# Fitting a minibinder to V-type ATP synthase subunit F

How does a small protein cover a greasy surface that has polar groups scattered through it? Burying hydrocarbon is generally favorable, but a charged side chain or backbone group that loses its water needs a new partner. A site on V-type ATP synthase subunit F, from unclassified Bacillota, posed this problem for a 75-residue minibinder.

Target sequence: MHKIAVIGDEDSILGFRALGVSVFPVRSGKEAETALRSAARQGYAVIYITEGYAGEIIDAITEYGRKPLPVVLTIPDFRGNRGAAMEKIRRTVEKALGADILFGKEGNA

Starting binder: SDKLVVERDVERFTKDGKLVVVLITTVTLGDLVLTNRKEATIDLKKKRVEQKMRVVARRGGKTVTLTSRRTFPLN

Backbone model:
């Protein structure tokens, strides 16, 4: 029953253990990428990665964004601002600006 | 067996001359619910982005909450 995994520094992800979610503590970007690829091979459907490590392995995360599964999502670090923010914010800006130019109706939610 | 549901919602609007984009992803598996809310406020004049992110994960009476806020250039 491998549905949801959380990857990140121990301090940030410890609390998820109390919810019965599979947690994978890592200490480097290299370990985070290995854990991401391992969780994907094990059939986890949703994989959360803390911001700091997500920024270090953005290319690997982007690779999975082209597939329906796994869904890879970024979560805050415990400290809230660790590491370079190689977030998906560029895609957010591009999507917002492109949608406004192309259709003008993307804000129907 | 519990069904895994992933729901996504995107809202876009302008406030005080800035573009605001809100991305909400909700993951549900049985009684476990995780909501990831990312809000980006884009100031095109100053070429800066303010990002707020909040994750709330709940199961039964237990809750985990993580938040972050950052500001960075739009380059």
């Amino acid at each position: 029953m491998h549905k949801i995994a959380v990857i990140g520094d121990e301090d940030s992800i410890l609390g998820f253990r109390a919810l019965g979610v599979s947690v994978f503590p890592v200490r480097s970007g290299k370990e985070a990428e290995t854990a991401l690829r391992s969780a994907a091979r094990q059939g986890y459907a949703v994989i959360y990665i803390t911001e700091g490590y997500a920024g270090e392995i953005i290319d690997a995360i982007t690779e999975y964004g082209r597939k329906p599964l796994p869904v890879v999502l970024t979560i805050p670090d415990f400290r809230g601002n660790r590491g370079a923010a190689m977030e998906k914010i560029r895609r957010t800006v591009e999507k917002a600006l492109g949608a406004d130019i192309l259709f003008g109706k993307e804000g129907n939610a | 067996s519990d069904k895994l549901v992933v729901e996504r919602d995107v809202e876009r609007f302008t406030k005080d001359g800035k573009l605001v984009v809100v991305l909400i992803t909700t993951v549900t598996l049985g009684d476990l619910v995780l909501t990831n809310r990312k809000e980006a406020t884009i100031d095109l004049k100053k070429k800066r982005v303010e990002q707020k992110m909040r994750v709330v994960a709940r199961r039964g009476g237990k809750t985990v909450t993580l938040t972050s806020r950052r500001t960075f250039p739009l380059n």

The binder laid its strands across the target's hydrophobic I4, F16, L19, V46, L73, I75 and P76, and also met the acidic E51 and several backbone groups of the target. Each mutant carried one or more swaps in the binder, made on the running best and compared with it. All structures and effects on binding were computed, and none was tested experimentally.

## 1. L4S+Q51L

Against the target, L4S+Q51L made for a far worse predicted binder. In the starting design, binder L4 reached from a loop to target I4 and V46, while binder Q51 only grazed the surface. The mutant could not be placed reliably, so its contacts were unknown. Losing a hydrophobic anchor to a small, polar serine was a plausible cause, though the swaps were not separated.

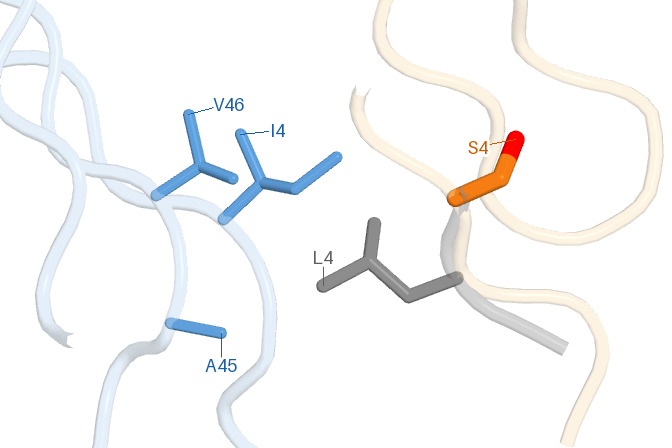
L4S overlaid on the earlier pose near target I4, A45 and V46, with the old side chain gray, the new one orange and target residues blue. These views use one predicted model apiece and draw its polar contacts as dashes; some don't hold up in repeat predictions, and the text doesn't count them.

## 2. A40Q+L74V

Versus the running best, A40Q+L74V was predicted to bind about equally well. Neither binder position 40, on strand 3, nor 74, in a loop, had a lasting contact with the target before or after. That probably explained the indifference, although the binder did move. The starting design was kept.

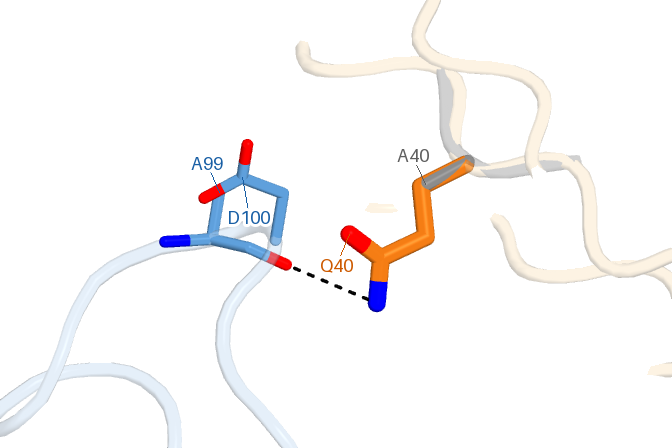
A40Q near target A99 and D100, with the old binder overlaid on the new pose.

## 3. R59Y

Here is what R59Y did to this binder: it sharply lowered predicted affinity. Binder R59, on strand 4, had rested against target L19 and hydrogen-bonded to its backbone. Tyrosine kept the packing but lost the bond. The binder also moved, giving up contacts with target A18 and V21, and a new hydrogen bond from binder Q51 to target E51 evidently did not compensate. Packing alone seemed insufficient at position 59.

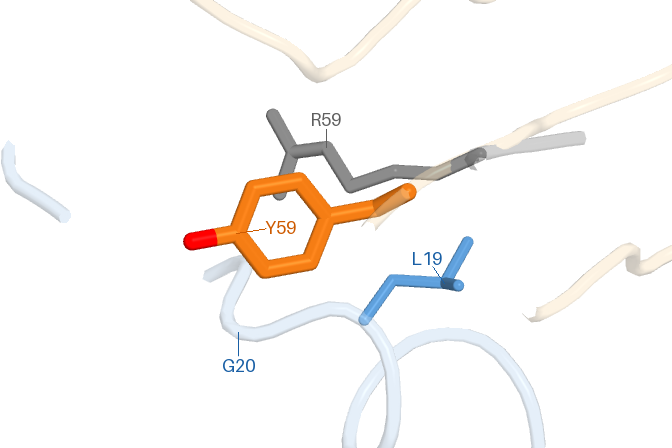
R59Y beside target L19 and G20.

## 4. R58Y+R59L

In mutant R58Y+R59L, modeled target binding was diminished. Binder position 58 lost a marginal contact with target L19. Leucine at 59 still lay against that residue, but its side chain could not donate a hydrogen bond, and contacts with target A18 and V21 disappeared again. The shared pattern suggested that the backbone bond held this edge of the interface in place.

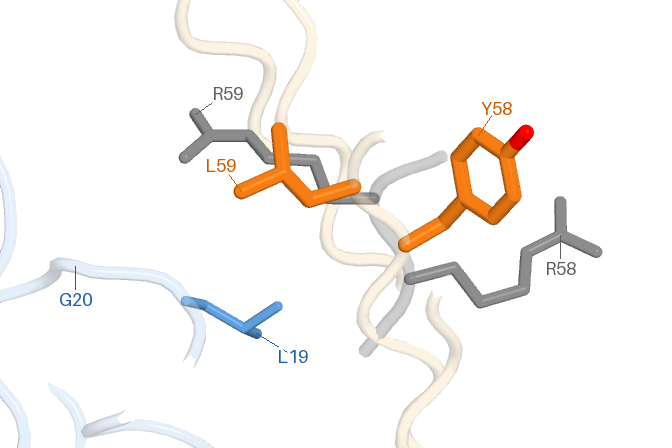
R58Y+R59L beside target L19 and G20.

## 5. R8V+V64L

For R8V+V64L, predicted affinity fell relative to the running best. On binder strand 5, L64 covered target G15, F16 and L19 as valine had, while binder V8 found target G104. The binder repositioned, gaining a salt bridge from its K38 to target D100 but losing packing by its L32, A57 and K62. The larger leucine may have displaced its neighbors, although R8V could also have been responsible.

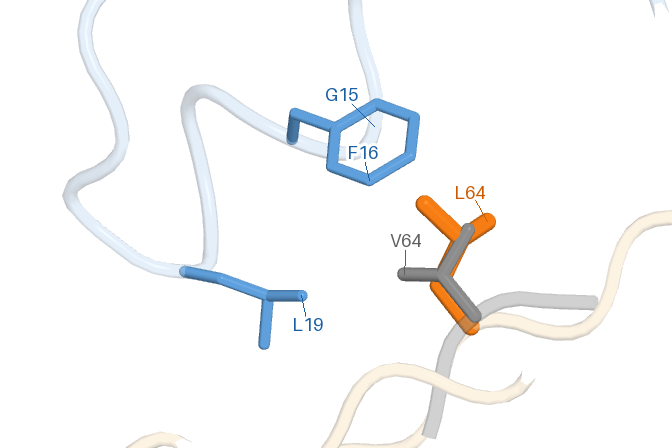
V64L with target G15, F16 and L19.

## 6. E11A

The E11A mutant was predicted to bind more weakly than the running best. Binder E11, on strand 1, had no persistent partner, and alanine only brushed the target around V93 and L97. The binder settled differently, with its D9, F13 and L19 engaging that region, while its L4, L32 and M53 lost contact with target I4, V21 and T74, respectively. The new packing was apparently worth less than the old.

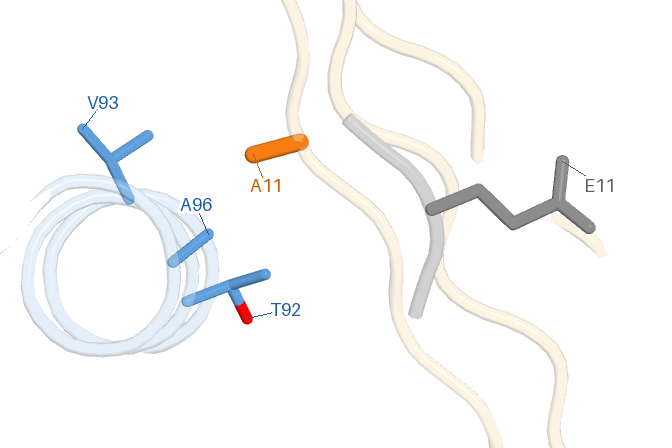
E11A near target T92, V93 and A96, with the old binder overlaid on the new pose.

## 7. E11I+R12E

E11I+R12E made for a worse binder in the prediction. Binder R12 had skimmed target A99, and neither new side chain on strand 1 held onto the target. The binder changed position, but the contacts did not explain the loss.

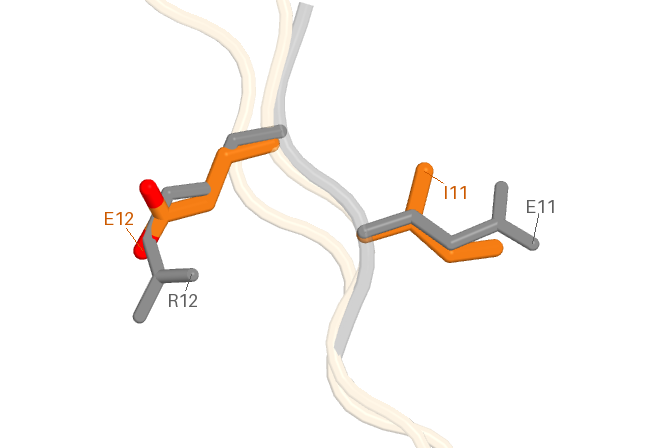
E11I+R12E, with the old binder overlaid on the new pose and no target residue near enough to draw.

## 8. L23E

Versus the running best, L23E was predicted to bind better. Binder position 23, on strand 2, made no consistent target contact as either leucine or glutamate, so the contacts offered no explanation. Glutamate tolerates water better than leucine does, but any role for that here was conjecture. L23E was carried forward.

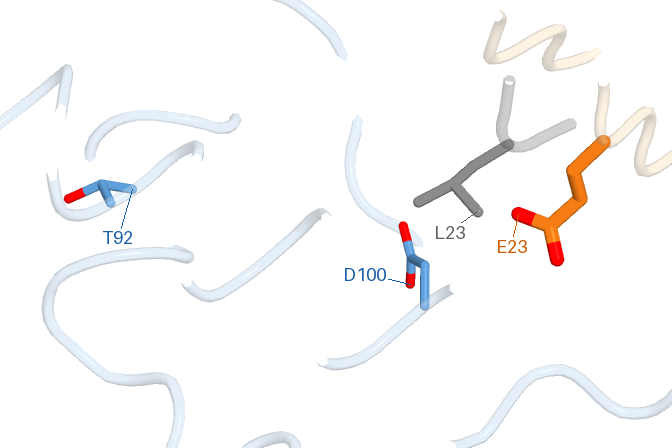
L23E with target T92 and D100.

## 9. L66D

What L66D did was lower predicted affinity steeply. Binder L66, on strand 5, had nestled among target F16, P76 and F78, whereas aspartate scarcely reached target S12 and P76. The binder moved, and despite new contacts elsewhere, its S68 lost a hydrogen bond to target E51. A short, charged side chain was probably a poor match for nonpolar rings, which could not replace its water.

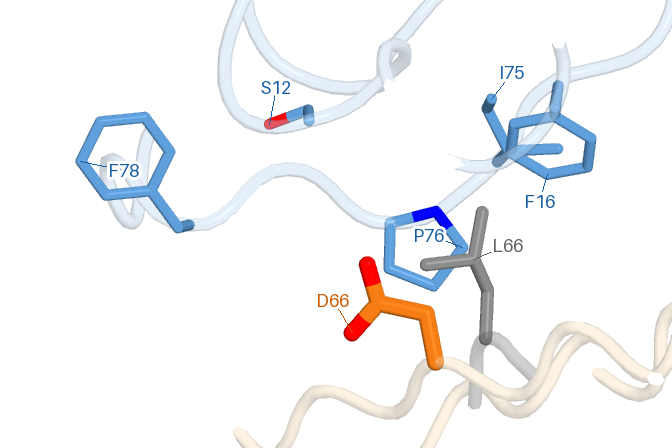
L66D among target S12, F16, I75, P76 and F78.

## 10. M53Q+L66F

In mutant M53Q+L66F, computed binding was greatly diminished. On binder strand 4, Q53 gained a hydrogen bond to the backbone of target T74 but lost methionine's packing with target E51 and I75. Binder F66 kept target F16 and P76 but not F78. As the binder moved, its A57 and V64 also left target F16. The rigid ring may have been too bulky for this cluster, though its effect could not be separated from the glutamine's.

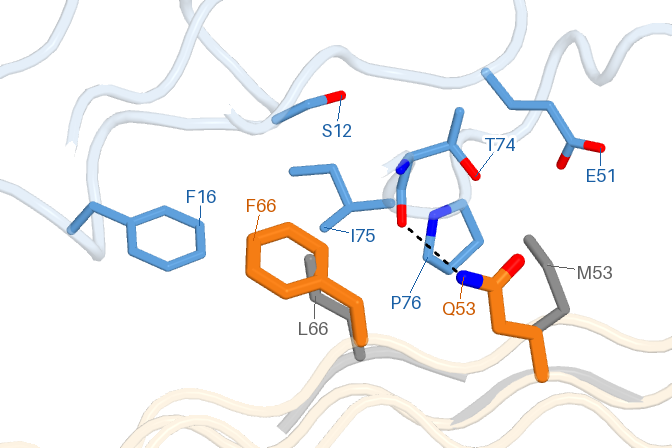
M53Q+L66F with target F16, E51, T74, I75 and P76, the old binder overlaid on the new pose.

## 11. Q51A+R70H

For Q51A+R70H, predicted affinity stayed about level. Binder position 51 remained marginal. On strand 5, binder R70 had formed a salt bridge with target E51 and a hydrogen bond with target N81. Histidine instead hydrogen-bonded to that glutamate and lay against target N81 and M86. This suggested that target E51 did not require a salt bridge. Neither swap was kept.

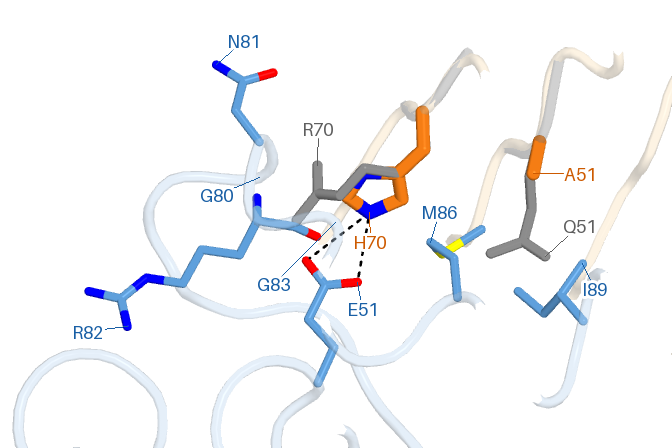
Q51A+R70H with target E51, N81, M86 and I89, the old binder overlaid on the new pose.

## 12. M53S+R70A

The M53S+R70A mutant was predicted to bind more strongly than the running best. Alanine removed the salt bridge to target E51, but binder S53 now hydrogen-bonded to that carboxylate, where methionine had merely leaned on it, and still touched target P76. In the adjusted pose, binder K38 bonded to both the backbone and side chain of target T74. Better pairing of polar groups plausibly outweighed the lost bridge, although neither swap could be credited alone. Both joined L23E in the running best.

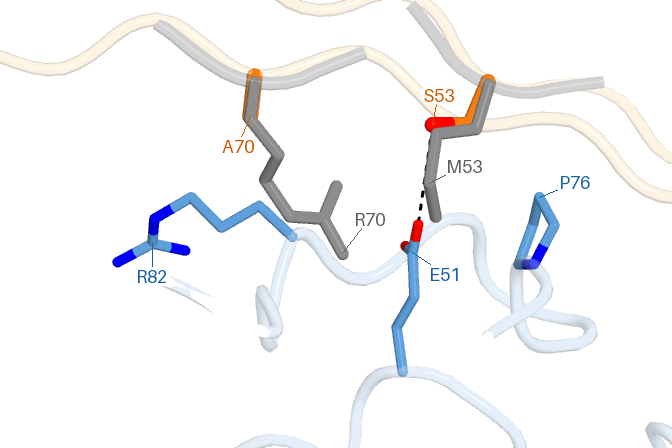
M53S+R70A with target E51, P76 and R82, the old binder overlaid on the new pose.

## 13. N36L+V55I

Against the target, N36L+V55I made for a better predicted binder. On binder strand 3, N36 had hydrogen-bonded to the backbone of target T74, and leucine exchanged that for hydrophobic contact with target L73 and I75. On binder strand 4, I55 kept target I75, left P76 and reached the rings of F16 and Y48 as the binder resettled.

Together the swaps appeared to fill the greasy center more completely. The lost hydrogen bond may have cost little because binder K38 also served the backbone of target T74. Both swaps were carried forward.

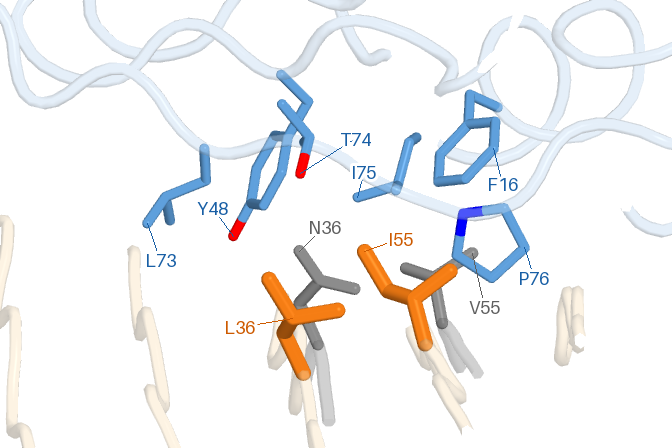
N36L+V55I among target F16, Y48, L73, T74, I75 and P76.

## 14. K38Q+I55T

Versus the running best, K38Q+I55T was predicted to bind far worse. On binder strand 3, Q38 hardly reached target T74 and lost lysine's hydrogen bonds. The smaller, more polar binder T55 retained target I75 but let go of F16 and Y48. Either loss could have been costly, and new contacts with target I89 and V93 in the altered pose did not make up for them.

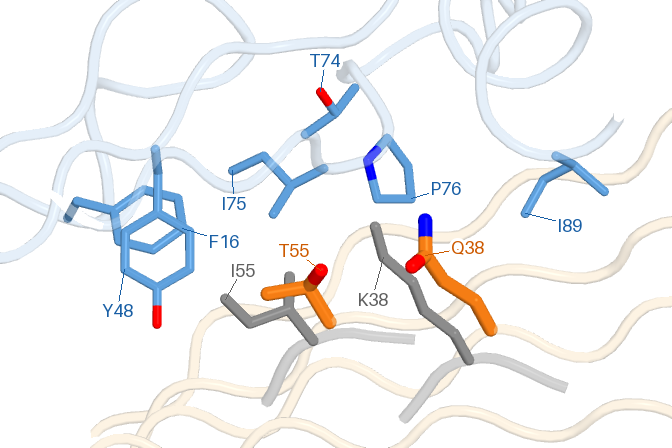
K38Q+I55T with target F16, Y48, T74 and I75.

## 15. V64S+R69E

Here is what V64S+R69E did: it left predicted affinity roughly unchanged. Binder S64 stayed against target G15 but lost F16 and L19. Farther along strand 5, binder E69 hydrogen-bonded to target G80, backbone to backbone, so the new charge was not itself the partner. Binder I55 and L66 also extended their contacts. Gains may have balanced losses, or valine's packing may have mattered little. The swaps were not kept.

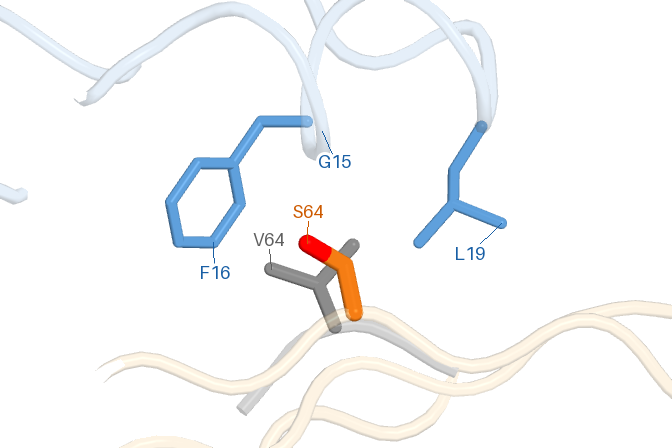
V64S with target G15, F16 and L19.

## 16. Q51L+F72D

In mutant Q51L+F72D, modeled binding was essentially preserved. Binder position 51 moved from target V93 to I89, and binder position 72 from target R90 to M86. Tolerating an acid in place of an aromatic ring suggested a permissive rim, and the running best stood. Q51L had also been in mutant 1, so this result pointed toward L4S as the damaging swap there, although the backgrounds differed.

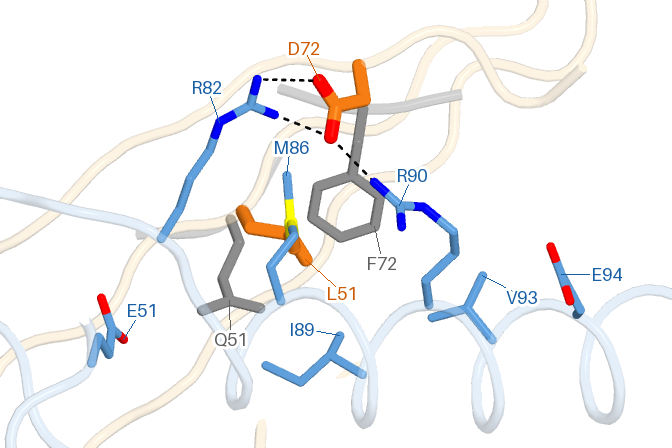
Q51L+F72D with target M86, I89, R90 and V93.

## 17. V27R+S53Y

For V27R+S53Y, predicted affinity fell drastically. Binder V27, on strand 2, had sat against target I4 and V46, and binder S53 had bonded to target E51. No dependable arrangement emerged for the mutant. Arginine would have brought charge to a hydrophobic patch, and tyrosine a large ring to a space that suited serine, so either might have disrupted the fit.

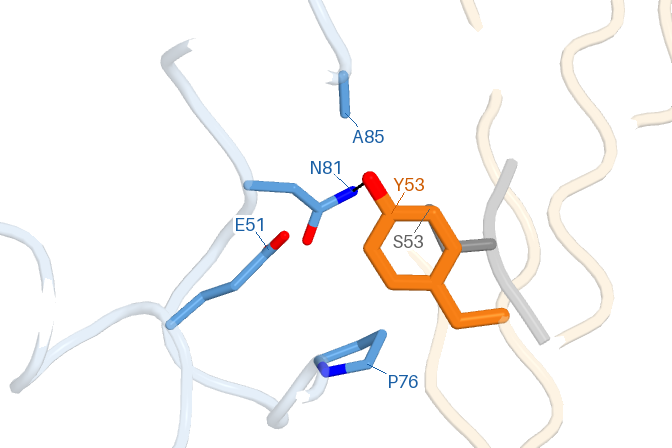
S53Y with target E51, P76, N81 and A85.

## 18. R58H+F72Y

The R58H+F72Y mutant was predicted to bind about as strongly as the running best. Binder H58 only skirted target L19, as arginine had, and binder Y72 rested against target R90 just like phenylalanine. Both peripheral positions kept their roles, which probably explained the result. Neither swap was adopted.

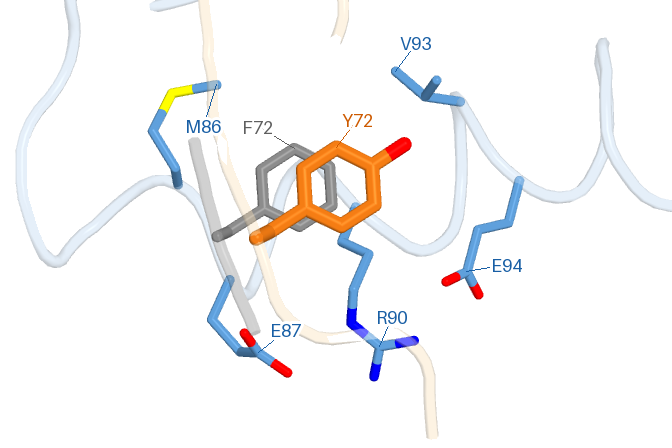
F72Y with target M86, E87, R90, V93 and E94.

## 19. R59N

Against the target, R59N made for an essentially unchanged binder in the prediction. Although shorter than arginine and uncharged, binder N59 preserved both the packing against target L19 and the hydrogen bond to its backbone. Tyrosine and leucine had lost that bond in mutants 3 and 4, so the bond seemed to matter more than charge or length. The running best was retained.

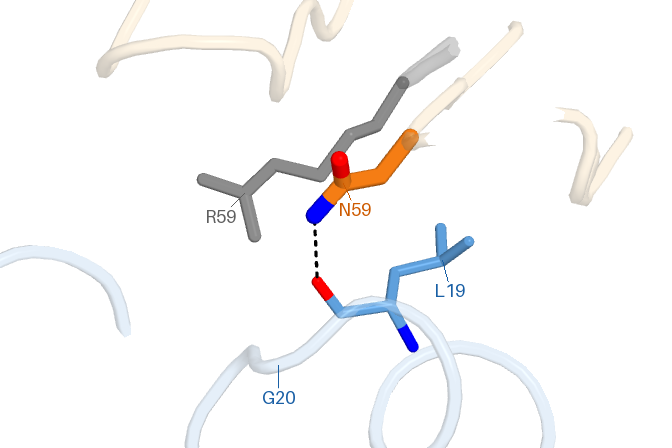
R59N beside target L19 and G20.

## What this target wanted

The best design overall was mutant 13, carrying L23E+N36L+M53S+V55I+R70A. It was predicted to bind far better than the starting design, with a confidently modeled interface.

Final binder: SDKLVVERDVERFTKDGKLVVVEITTVTLGDLVLTLRKEATIDLKKKRVEQKSRIVARRGGKTVTLTSRATFPLN

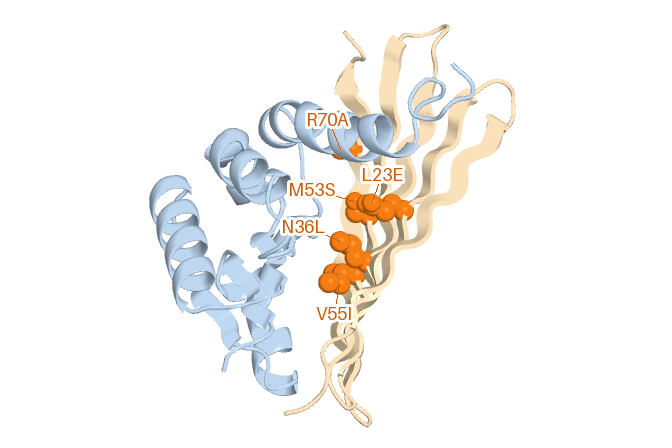
The whole final complex, with the target pale blue, the binder pale orange and side chains that differ from the start as orange spheres.

The predictions favored an aliphatic center, with binder L34, L36, I55 and L66 covering target F16, Y48, L73, I75, P76 and F78. Beside it, binder L4, V27 and L29 covered the patch around target I4 and V46. Mutants with polar or charged residues at binder positions 4, 27, 55 or 66 fared much worse, as did one with phenylalanine at 66, though only L66D was tested alone.

Around that center, the predictions favored well-placed hydrogen-bond donors: binder S53 and S68 for target E51, binder K38 for target T74, and arginine or asparagine at binder position 59 for the backbone of target L19. Alanine at binder position 70 was favored together with S53, and glutamate at 23 helped for unclear reasons, although it touched target L97 in the final model. Binder positions 51, 58 and 72 appeared more forgiving.

The modeled results argued against putting charge on the hydrophobic patches, bulky replacements for binder S53, removing binder E11, and giving up a hydrogen bond to the target's backbone where no other donor was on hand.